Side-chain replacements in a nanobody against MraZ

This site on MraZ, a transcriptional regulator from Marinomonas sp., asks a binder to cover greasy side chains interspersed with charged ones, across helices, strands and loops. Burying the first kind is generally favorable, while burying the second without a partner is costly. The structures below were modeled, and every effect on binding is a prediction, not a measurement.

Target sequence: MFRGIHQVSVDAKGRMSLPARLRDDLAQYDDDGVVVTIDPVSRCLLLYPLSEWELIQQKLDKLPTFQPQARRLQRLLVGHATDLEVDKAGRILLPAPLREFARLDKKLTILGQGKKLEIWSQEEWEAQREDYLSQDALEDLQTETMMDISL

Starting nanobody: EVQLVESGGRLVRTGGSLRLSCAASGYTFSDYHHGWFRQAPGKEREVVAAISSLFGLTWYADSVKGRFTISRDNAKNTVYLQMNSLKPEDTAVYYCARVRVRFHDDTVRITVDYWGQGTQVTVSS

This is the structural model for those sequences.
Amino acid sequence: MFRGIHQVSVDAKGRMSLPARLRDDLAQYDDDGVVVTIDPVSRCLLLYPLSEWELIQQKLDKLPTFQPQARRLQRLLVGHATDLEVDKAGRILLPAPLREFARLDKKLTILGQGKKLEIWSQEEWEAQREDYLSQDALEDLQTETMMDISL
Amino acid sequence: EVQLVESGGRLVRTGGSLRLSCAASGYTFSDYHHGWFRQAPGKEREVVAAISSLFGLTWYADSVKGRFTISRDNAKNTVYLQMNSLKPEDTAVYYCARVRVRFHDDTVRITVDYWGQGTQVTVSS
Repeated sequence: MFRGIHQVSVDAKGRMSLPARLRDDLAQYDDDGVVVTIDPVSRCLLLYPLSEWELIQQKLDKLPTFQPQARRLQRLLVGHATDLEVDKAGRILLPAPLREFARLDKKLTILGQGKKLEIWSQEEWEAQREDYLSQDALEDLQTETMMDISL
Repeated sequence: EVQLVESGGRLVRTGGSLRLSCAASGYTFSDYHHGWFRQAPGKEREVVAAISSLFGLTWYADSVKGRFTISRDNAKNTVYLQMNSLKPEDTAVYYCARVRVRFHDDTVRITVDYWGQGTQVTVSS
């Protein structure tokens, strides 16, 4: 299970080095590669081990095609999904369209999120985190209202 | 300062329709996700609907699917809840909220940043 916050760089060609801890976690999947796609609600990328992505795609493929939001979500997630390999140096090459979507620059933040990684520009992540912390500090400490909403 | 002001709540008959509005100020409206929540007497506040900023994706609680529609107007900094086929169990205080939305597997998790003041909706027999 992926955890933690990791600061990394991307080179001019779009190669991002995976930190050793995340490479070790990824190796436990015994997969030949990873899949990267867009997040449908945030300007970040989602990275899955291939085996985890295949489970998600099977669920997406079974969604009722007459439900417009389910079809739209499928097009966003599957349509931007790109199979990538981790090279011998532990790097992955992020496609330019995906880097443009997430507004990636030289400095990135990778979040471990259980079965996936989130890839943010460092600047965008810091803005989101700062906004969240500021709002929590200004309001009474109420329990966040968190509910699962199925499509 | 973030402000969310709901309006349009009133008494309506079963089977009627009502539209709620939420005027937002103090932030760039189009950059944020929004939602509607409700709280019936003696119950916990629950999510009714949400709309995402990037692609206008919408989500609905099962109890309101097909009857309620969330929408927004970025030019007016306003989010709407169109409520049709109202039932007595829809009686509640309705709250607009600025929210964060995280996609988690095949579900969506919603966390509230800011609450509105609430507007009362009462559905009579």

Numbering is sequential along each chain, not an antibody scheme. MraZ residues are marked as the target's, and all others belong to the binder.

Trial 1: Carrying Leu54→Ile and Gly56→Asp in CDR2, the binder was predicted to bind like the starting design, which remained the current lead. Ile54 still covered target Val41, Ser42 and Arg43 and added target Phe101, while Asp56 only grazed target Gln69 and Arg72. Elsewhere, Leu57 left target Leu76 and Phe103 lost its backbone hydrogen bond to target Lys116, perhaps offsetting any benefit.

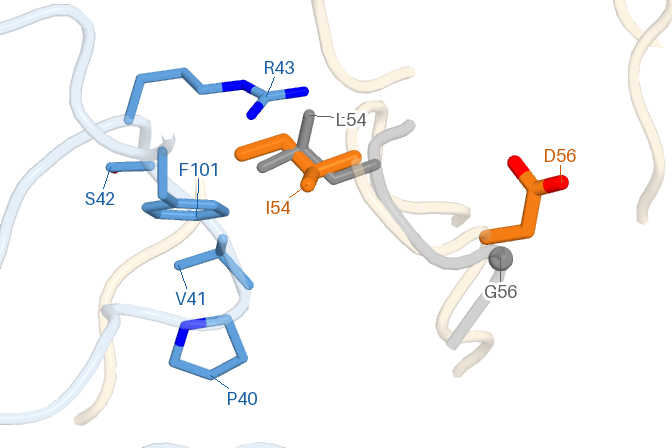
Leu54→Ile and Gly56→Asp near target Val41, Arg43 and Phe101, with old side chains gray, new ones orange and target residues blue. Dashes in these pictures mark polar contacts in a single prediction; only those that persist from model to model count as bonds in the text.

Trial 2: The variant with Thr58→Gly in CDR2 and Asp106→Leu in CDR3 showed a large gain in predicted affinity and became the current lead. Asp106 had hardly reached the target, whereas Leu106 lay against a helix at target Lys59 and Leu60, and neighboring Asp105 formed a salt bridge with that lysine. Phe103 also reached target Leu46. This added packing and charge pairing plausibly outweighed the loss of position 58's backbone hydrogen bond to target Gln69, though neither replacement was tested alone.

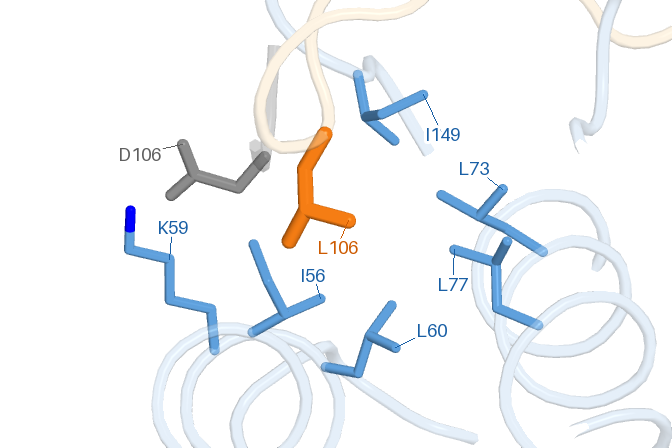
Asp106→Leu with target Ile56, Lys59 and Leu60.

Trial 3: Computationally, the binder carrying His33→Ile in CDR1 and Val101→Ile in CDR3 bound less well than the current lead. His33 had rested on target Val41 and hydrogen-bonded to its backbone. An isoleucine side chain cannot make that bond, and this one scarcely met the valine. Ile101 kept its own contact with the same valine, so position 33 seemed the likelier cause.

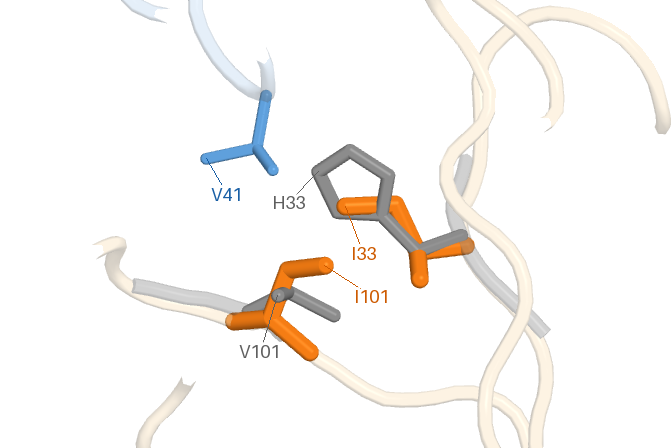
Val101→Ile and His33→Ile around target Val41.

Trial 4: With Ser52→Thr in CDR2 and Thr107→Ser in CDR3, the binder was expected to bind much like the current lead, which was kept. Thr52, like serine, only brushed target Pro40 and Val41. Ser107 traded packing against target Met147 and Asp148 for a hydrogen bond to the aspartate. His33 lost its hydrogen bond here too, without an evident net cost.

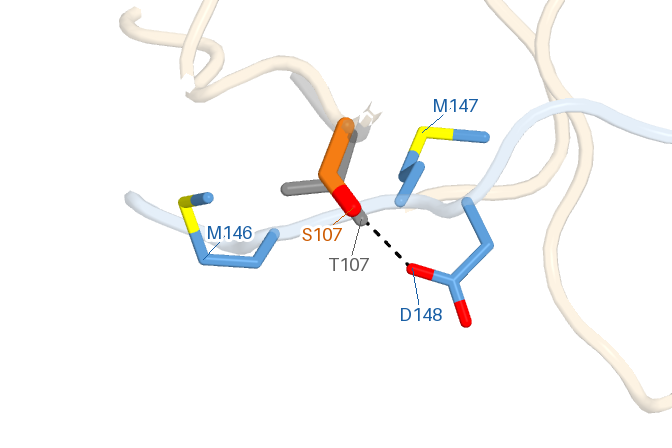
Thr107→Ser beside target Met146, Met147 and Asp148.

Trial 5: Modeled against the target, the variant with Leu54→Ile and Val101→Leu gained affinity and became the current lead. Ile54 held target Val41 through Arg43 but gave up the contact with target Phe101 that Leu54 had acquired in trial 2. Leu101 sat on target Val41, as valine had. Further off, Trp59 reached target Ser150 and Thr107 reached target Ile149. The binder may have seated more snugly, but the local contacts did not explain the gain.

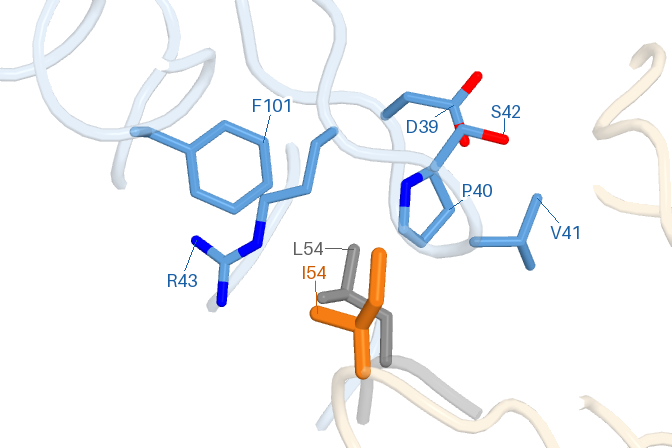
Leu54→Ile with target Asp39 through Arg43 and Phe101.

Trial 6: In the computation, the binder carrying His33→Lys and Phe103→Tyr compared unfavorably with the current lead. Lys33 preserved histidine's hydrogen bond and packing at target Val41, although Ile54 slipped off that residue. In CDR3, Phe103 had nestled among target Pro40, Leu46, Leu73 and Leu77, and tyrosine lost target Leu73 and Leu77. Its hydroxyl probably suited this oily pocket poorly, since a buried polar group gives up water and needs a substitute partner.

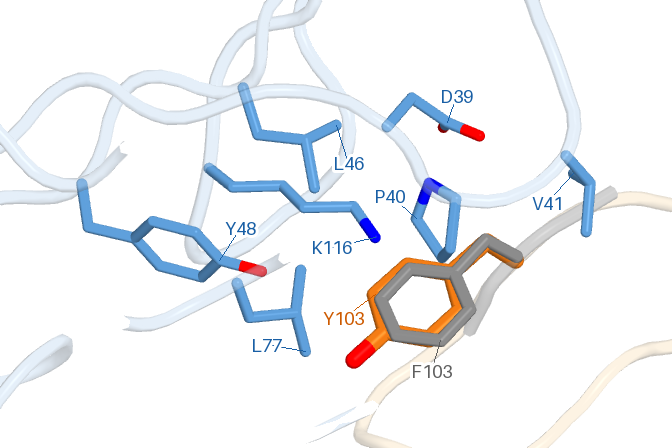
Phe103→Tyr among target Pro40, Leu46, Leu77 and Lys116.

Trial 7: Carrying Thr107→Asn and Arg109→Lys in CDR3, the binder was predicted to match the current lead, and neither replacement was kept. Asn107 lay along target Ile149 and Ser150, as threonine had. Lys109 stayed on target Met146 and added a salt bridge to target Asp148. Such pairs often yield little at a surface, where water already satisfies both charges.

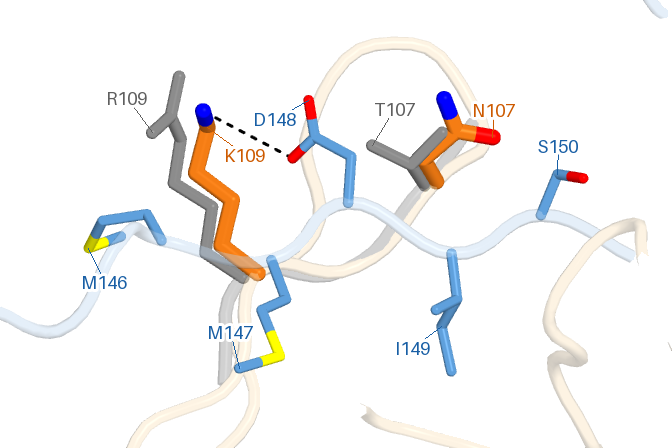
Thr107→Asn and Arg109→Lys along target Met146 through Ser150.

Trial 8: The variant with Phe55→Asn and Gly56→Leu in CDR2 showed essentially no change in predicted affinity, so the current lead stood. Removing the ring cost contacts with target Ile38 and Phe101, but Asn55 and Ser52 hydrogen-bonded to the backbone of target Pro40, and Leu57 gained target Gln69 and Leu73. Both replaced positions kept their backbone bonds to target Arg72. The new interactions may have compensated for the lost aromatic packing.

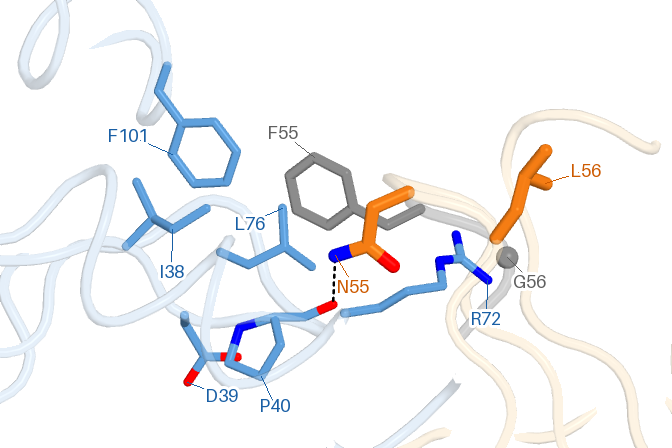
Phe55→Asn and Gly56→Leu with target Ile38, Pro40, Arg72 and Phe101.

Trial 9: Computationally, the binder carrying Ser52→His and Phe103→Tyr bound far less well than the current lead. No reliable bound arrangement emerged, so new contacts could not be read. Ser52 had sat against target Val41, and Phe103 in its leucine-lined pocket. Because Tyr103 accompanied a smaller loss in trial 6, crowding by the histidine ring may have added to the damage.

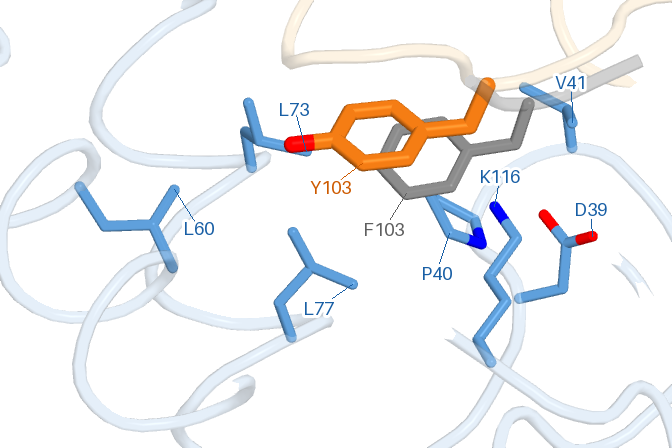
Phe103→Tyr with target Pro40, Leu60, Leu73 and Leu77.

Trial 10: With Val108→Leu and Ile110→Phe in CDR3, the binder was predicted to bind worse than the current lead. These positions paired backbone to backbone with target Ile149 and Met147, respectively, and the bonds survived. Leu108, however, lost its packing on target Ile149, while Phe110 added packing on target Met147. Beta-branched valine and isoleucine favor an extended backbone and may have suited this strand-like pairing better.

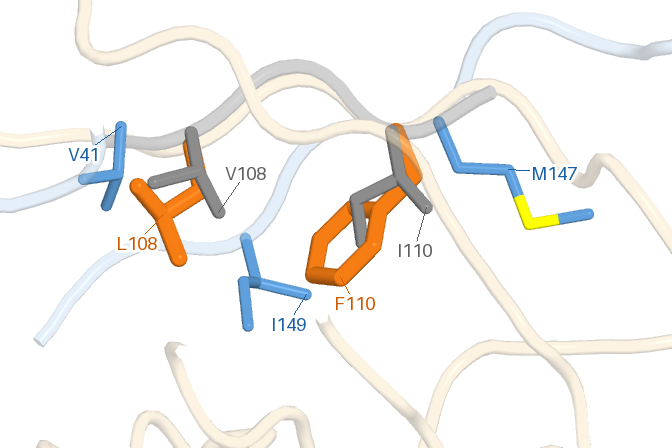
Ile110→Phe and Val108→Leu with target Val41, Met147 and Ile149.

Trial 11: Modeled against the target, the variant with Ile54→Leu and Gly58→Ala had about the same affinity as the current lead and was not adopted. Leu54 covered the same loop residues as isoleucine, and Ala58 added packing on target Gln69 while keeping the backbone bond that Gly58 by then made to it. Such tolerance at position 54 suggested, without isolating it, that Leu101 had mattered more in trial 5.

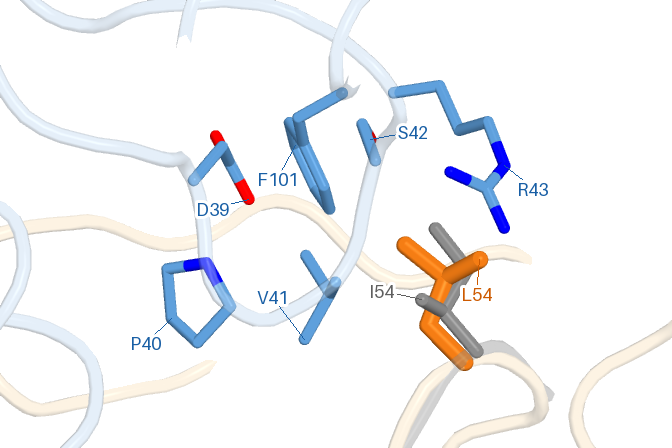
Ile54→Leu beside target Val41, Ser42 and Arg43.

Trial 12: In the computation, the binder carrying Leu101→Ser and Asp105→Glu fell far behind the current lead. Glu105 kept the salt bridge to target Lys59, though its packing moved to target Ile56. Ser101 merely skimmed target Val41, which leucine had covered, and Trp59, Thr107 and framework Lys65 lost contacts at target Ile149 or Ser150. Losing nonpolar cover over the valine was a plausible main cause.

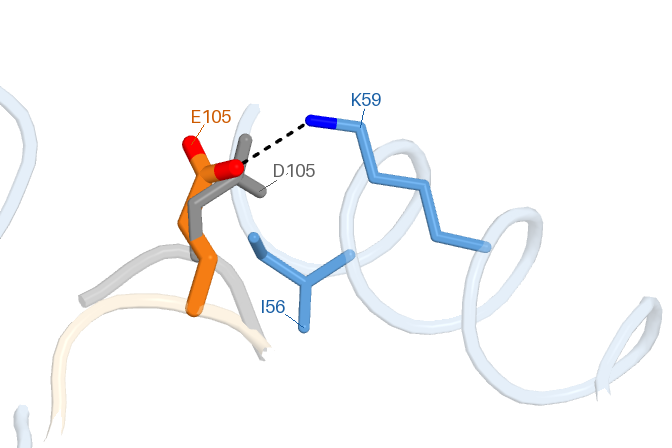
Asp105→Glu with target Ile56 and Lys59.

Trial 13: Carrying Leu57→Gln in CDR2 and Thr107→Tyr, the binder was expected to bind like the current lead, which stayed in place. Leu57 had leaned on target Arg72 and Leu76. Gln57 instead rested on target Leu73 and hydrogen-bonded to the backbone there and at target Gln69, apparently a fair exchange. Tyr107 kept threonine's contacts despite its bulk.

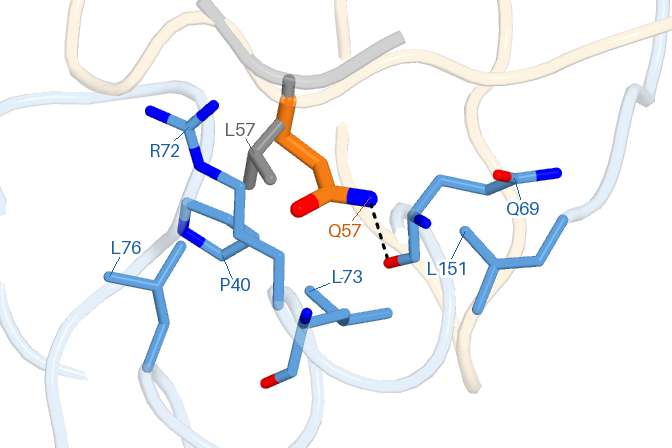
Leu57→Gln with target Gln69, Arg72, Leu73 and Leu76.

Trial 14: The variant with Trp59→Ser in CDR2 and Arg100→Thr in CDR3 lost predicted affinity relative to the current lead. The broad indole had spanned target Val41 and the terminal stretch from target Ile149 to Leu151, whereas serine reached only target Met147 and Ile149. Thr100 lost arginine's contact with target Tyr132. The whole binder shifted, suggesting that one or both larger residues had helped position it.

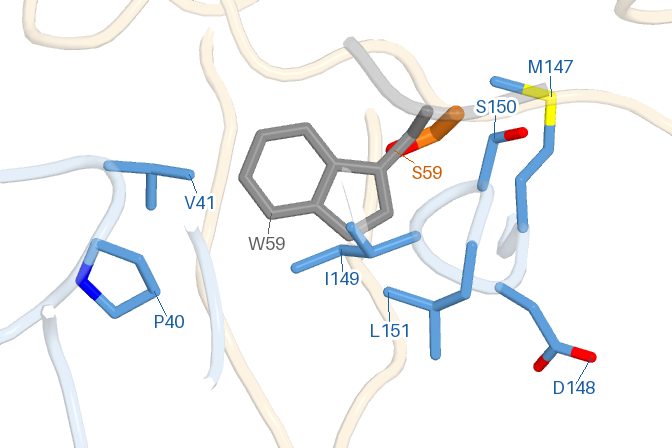
Trp59→Ser with target Val41 and Met147 through Leu151.

Trial 15: Computationally, the binder carrying Arg98→Gly and Leu101→Arg in CDR3 bound much more weakly than the current lead, and its placement was too uncertain to interpret. Arg98 had only grazed target Asp131, while Leu101 had covered target Val41. A charge against that valine could have been costly, and glycine could also have loosened the base of the loop.

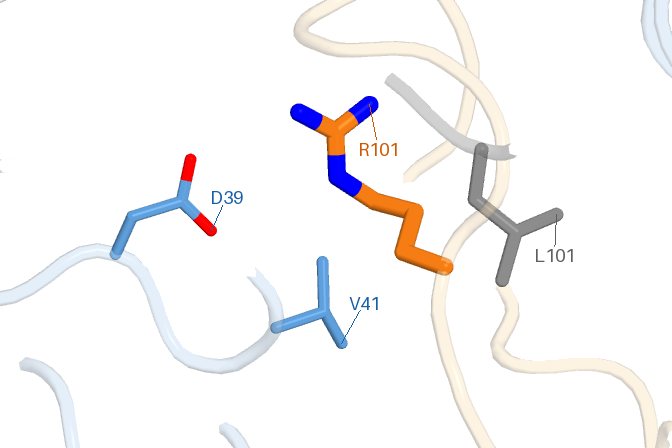
Leu101→Arg with target Asp39 and Val41.

Trial 16: With Ser52→Met and Thr107→His, the binder was predicted to bind far worse than the current lead. Met52 still touched target Val41, but His107 lost target Ile149, and Trp59 and Lys65 lost interactions with target Ser150. New hydrogen bonds from Arg100 and Asp113 to target Gln135 did not make up the difference. Since position 107 had accepted even tyrosine, bulk at 52 was the stronger suspect.

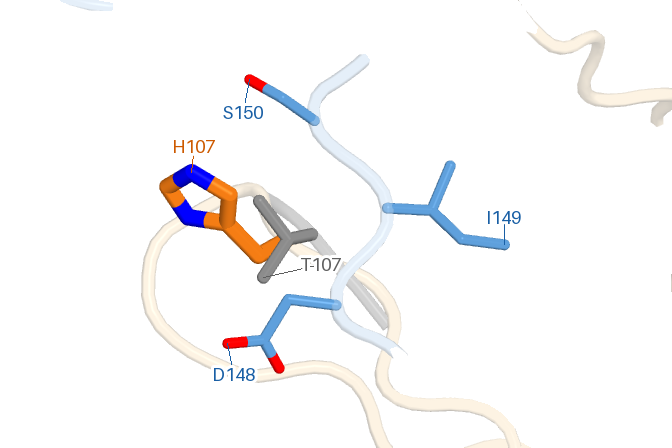
Thr107→His beside target Asp148, Ile149 and Ser150.

Trial 17: Modeled against the target, the variant with Ser52→Arg and Leu106→His showed a large loss of affinity relative to the current lead and gave no trustworthy complex. Arginine may have been too large for serine's place by target Val41, and polar histidine a poor substitute for leucine against target Lys59 and Leu60. The two effects could not be separated.

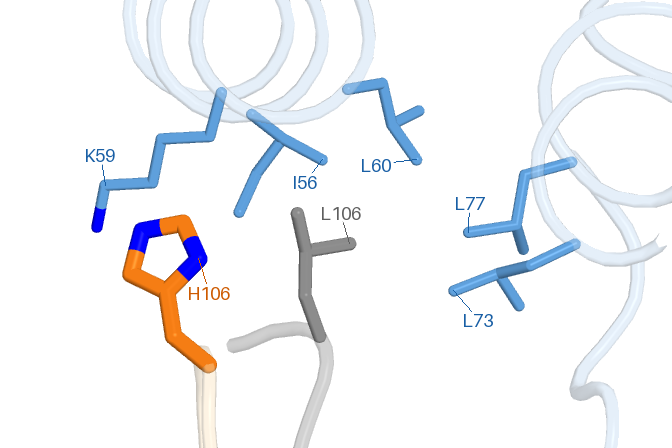
Leu106→His, laid onto the earlier design's pose, with target Ile56, Lys59 and Leu60.

Trial 18: In the computation, the binder carrying Ile54→Trp and Leu57→Asn bound less favorably than the current lead. Trp54 reached target Phe101 but abandoned target Val41 and Ser42. Asn57 hydrogen-bonded to target Arg72 but left target Leu76. Ser52 and Gly58 also lost their holds on target Val41 and Gln69, so CDR2 may have fitted less closely overall.

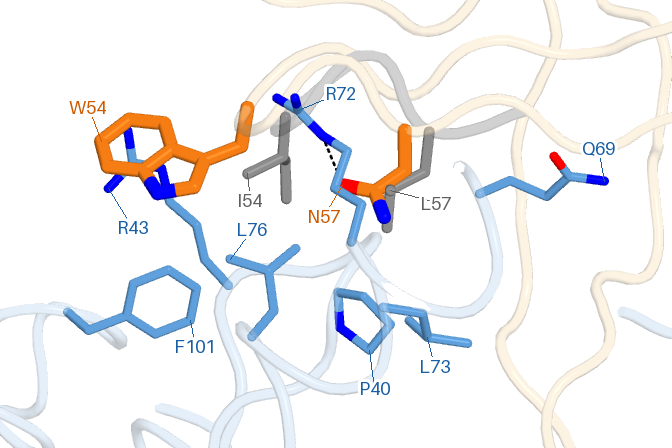
Ile54→Trp and Leu57→Asn with target Arg43, Arg72, Leu76 and Phe101.

The best design overall was that of trial 5, carrying Leu54→Ile, Thr58→Gly, Val101→Leu and Asp106→Leu. It was predicted to bind far better than the start, with a confidently modeled interface.

Final sequence: EVQLVESGGRLVRTGGSLRLSCAASGYTFSDYHHGWFRQAPGKEREVVAAISSIFGLGWYADSVKGRFTISRDNAKNTVYLQMNSLKPEDTAVYYCARVRLRFHDLTVRITVDYWGQGTQVTVSS

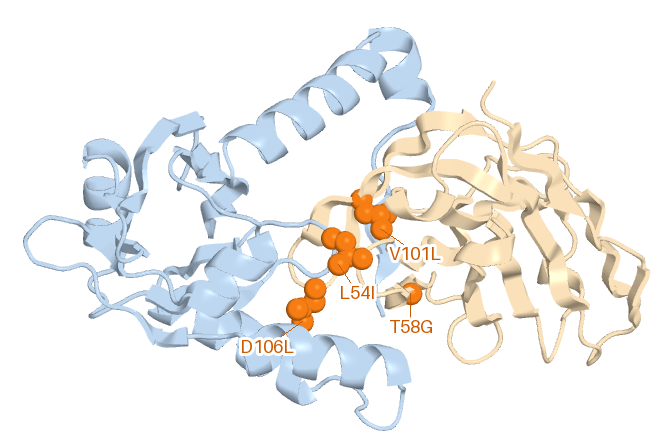
The whole final complex, with the target pale blue, the binder pale orange and side chains that differ from the start as orange spheres.

Because replacements came in pairs, preferences at single positions remain inferences. The predictions favored surrounding target Val41 with His33, a small residue at 52, isoleucine or leucine at 54, Trp59 and Leu101. They also favored Phe103 in the leucine-lined pocket, Leu106 against target Lys59 and Leu60 with Asp105 supplying the salt bridge, and glycine or alanine at 58. Along the target's terminal strand, they preferred beta-branched Val108 and Ile110.

Positions 55, 56, 57, 107 and 109 accepted some variety, although extra polar contacts there brought no clear predicted gain. The changes to avoid, by these predictions, were bulk at 52, a polar or charged side chain at 101 or 106, a hydroxyl on the ring at 103, and probably a purely aliphatic residue at 33 or a small one at 59.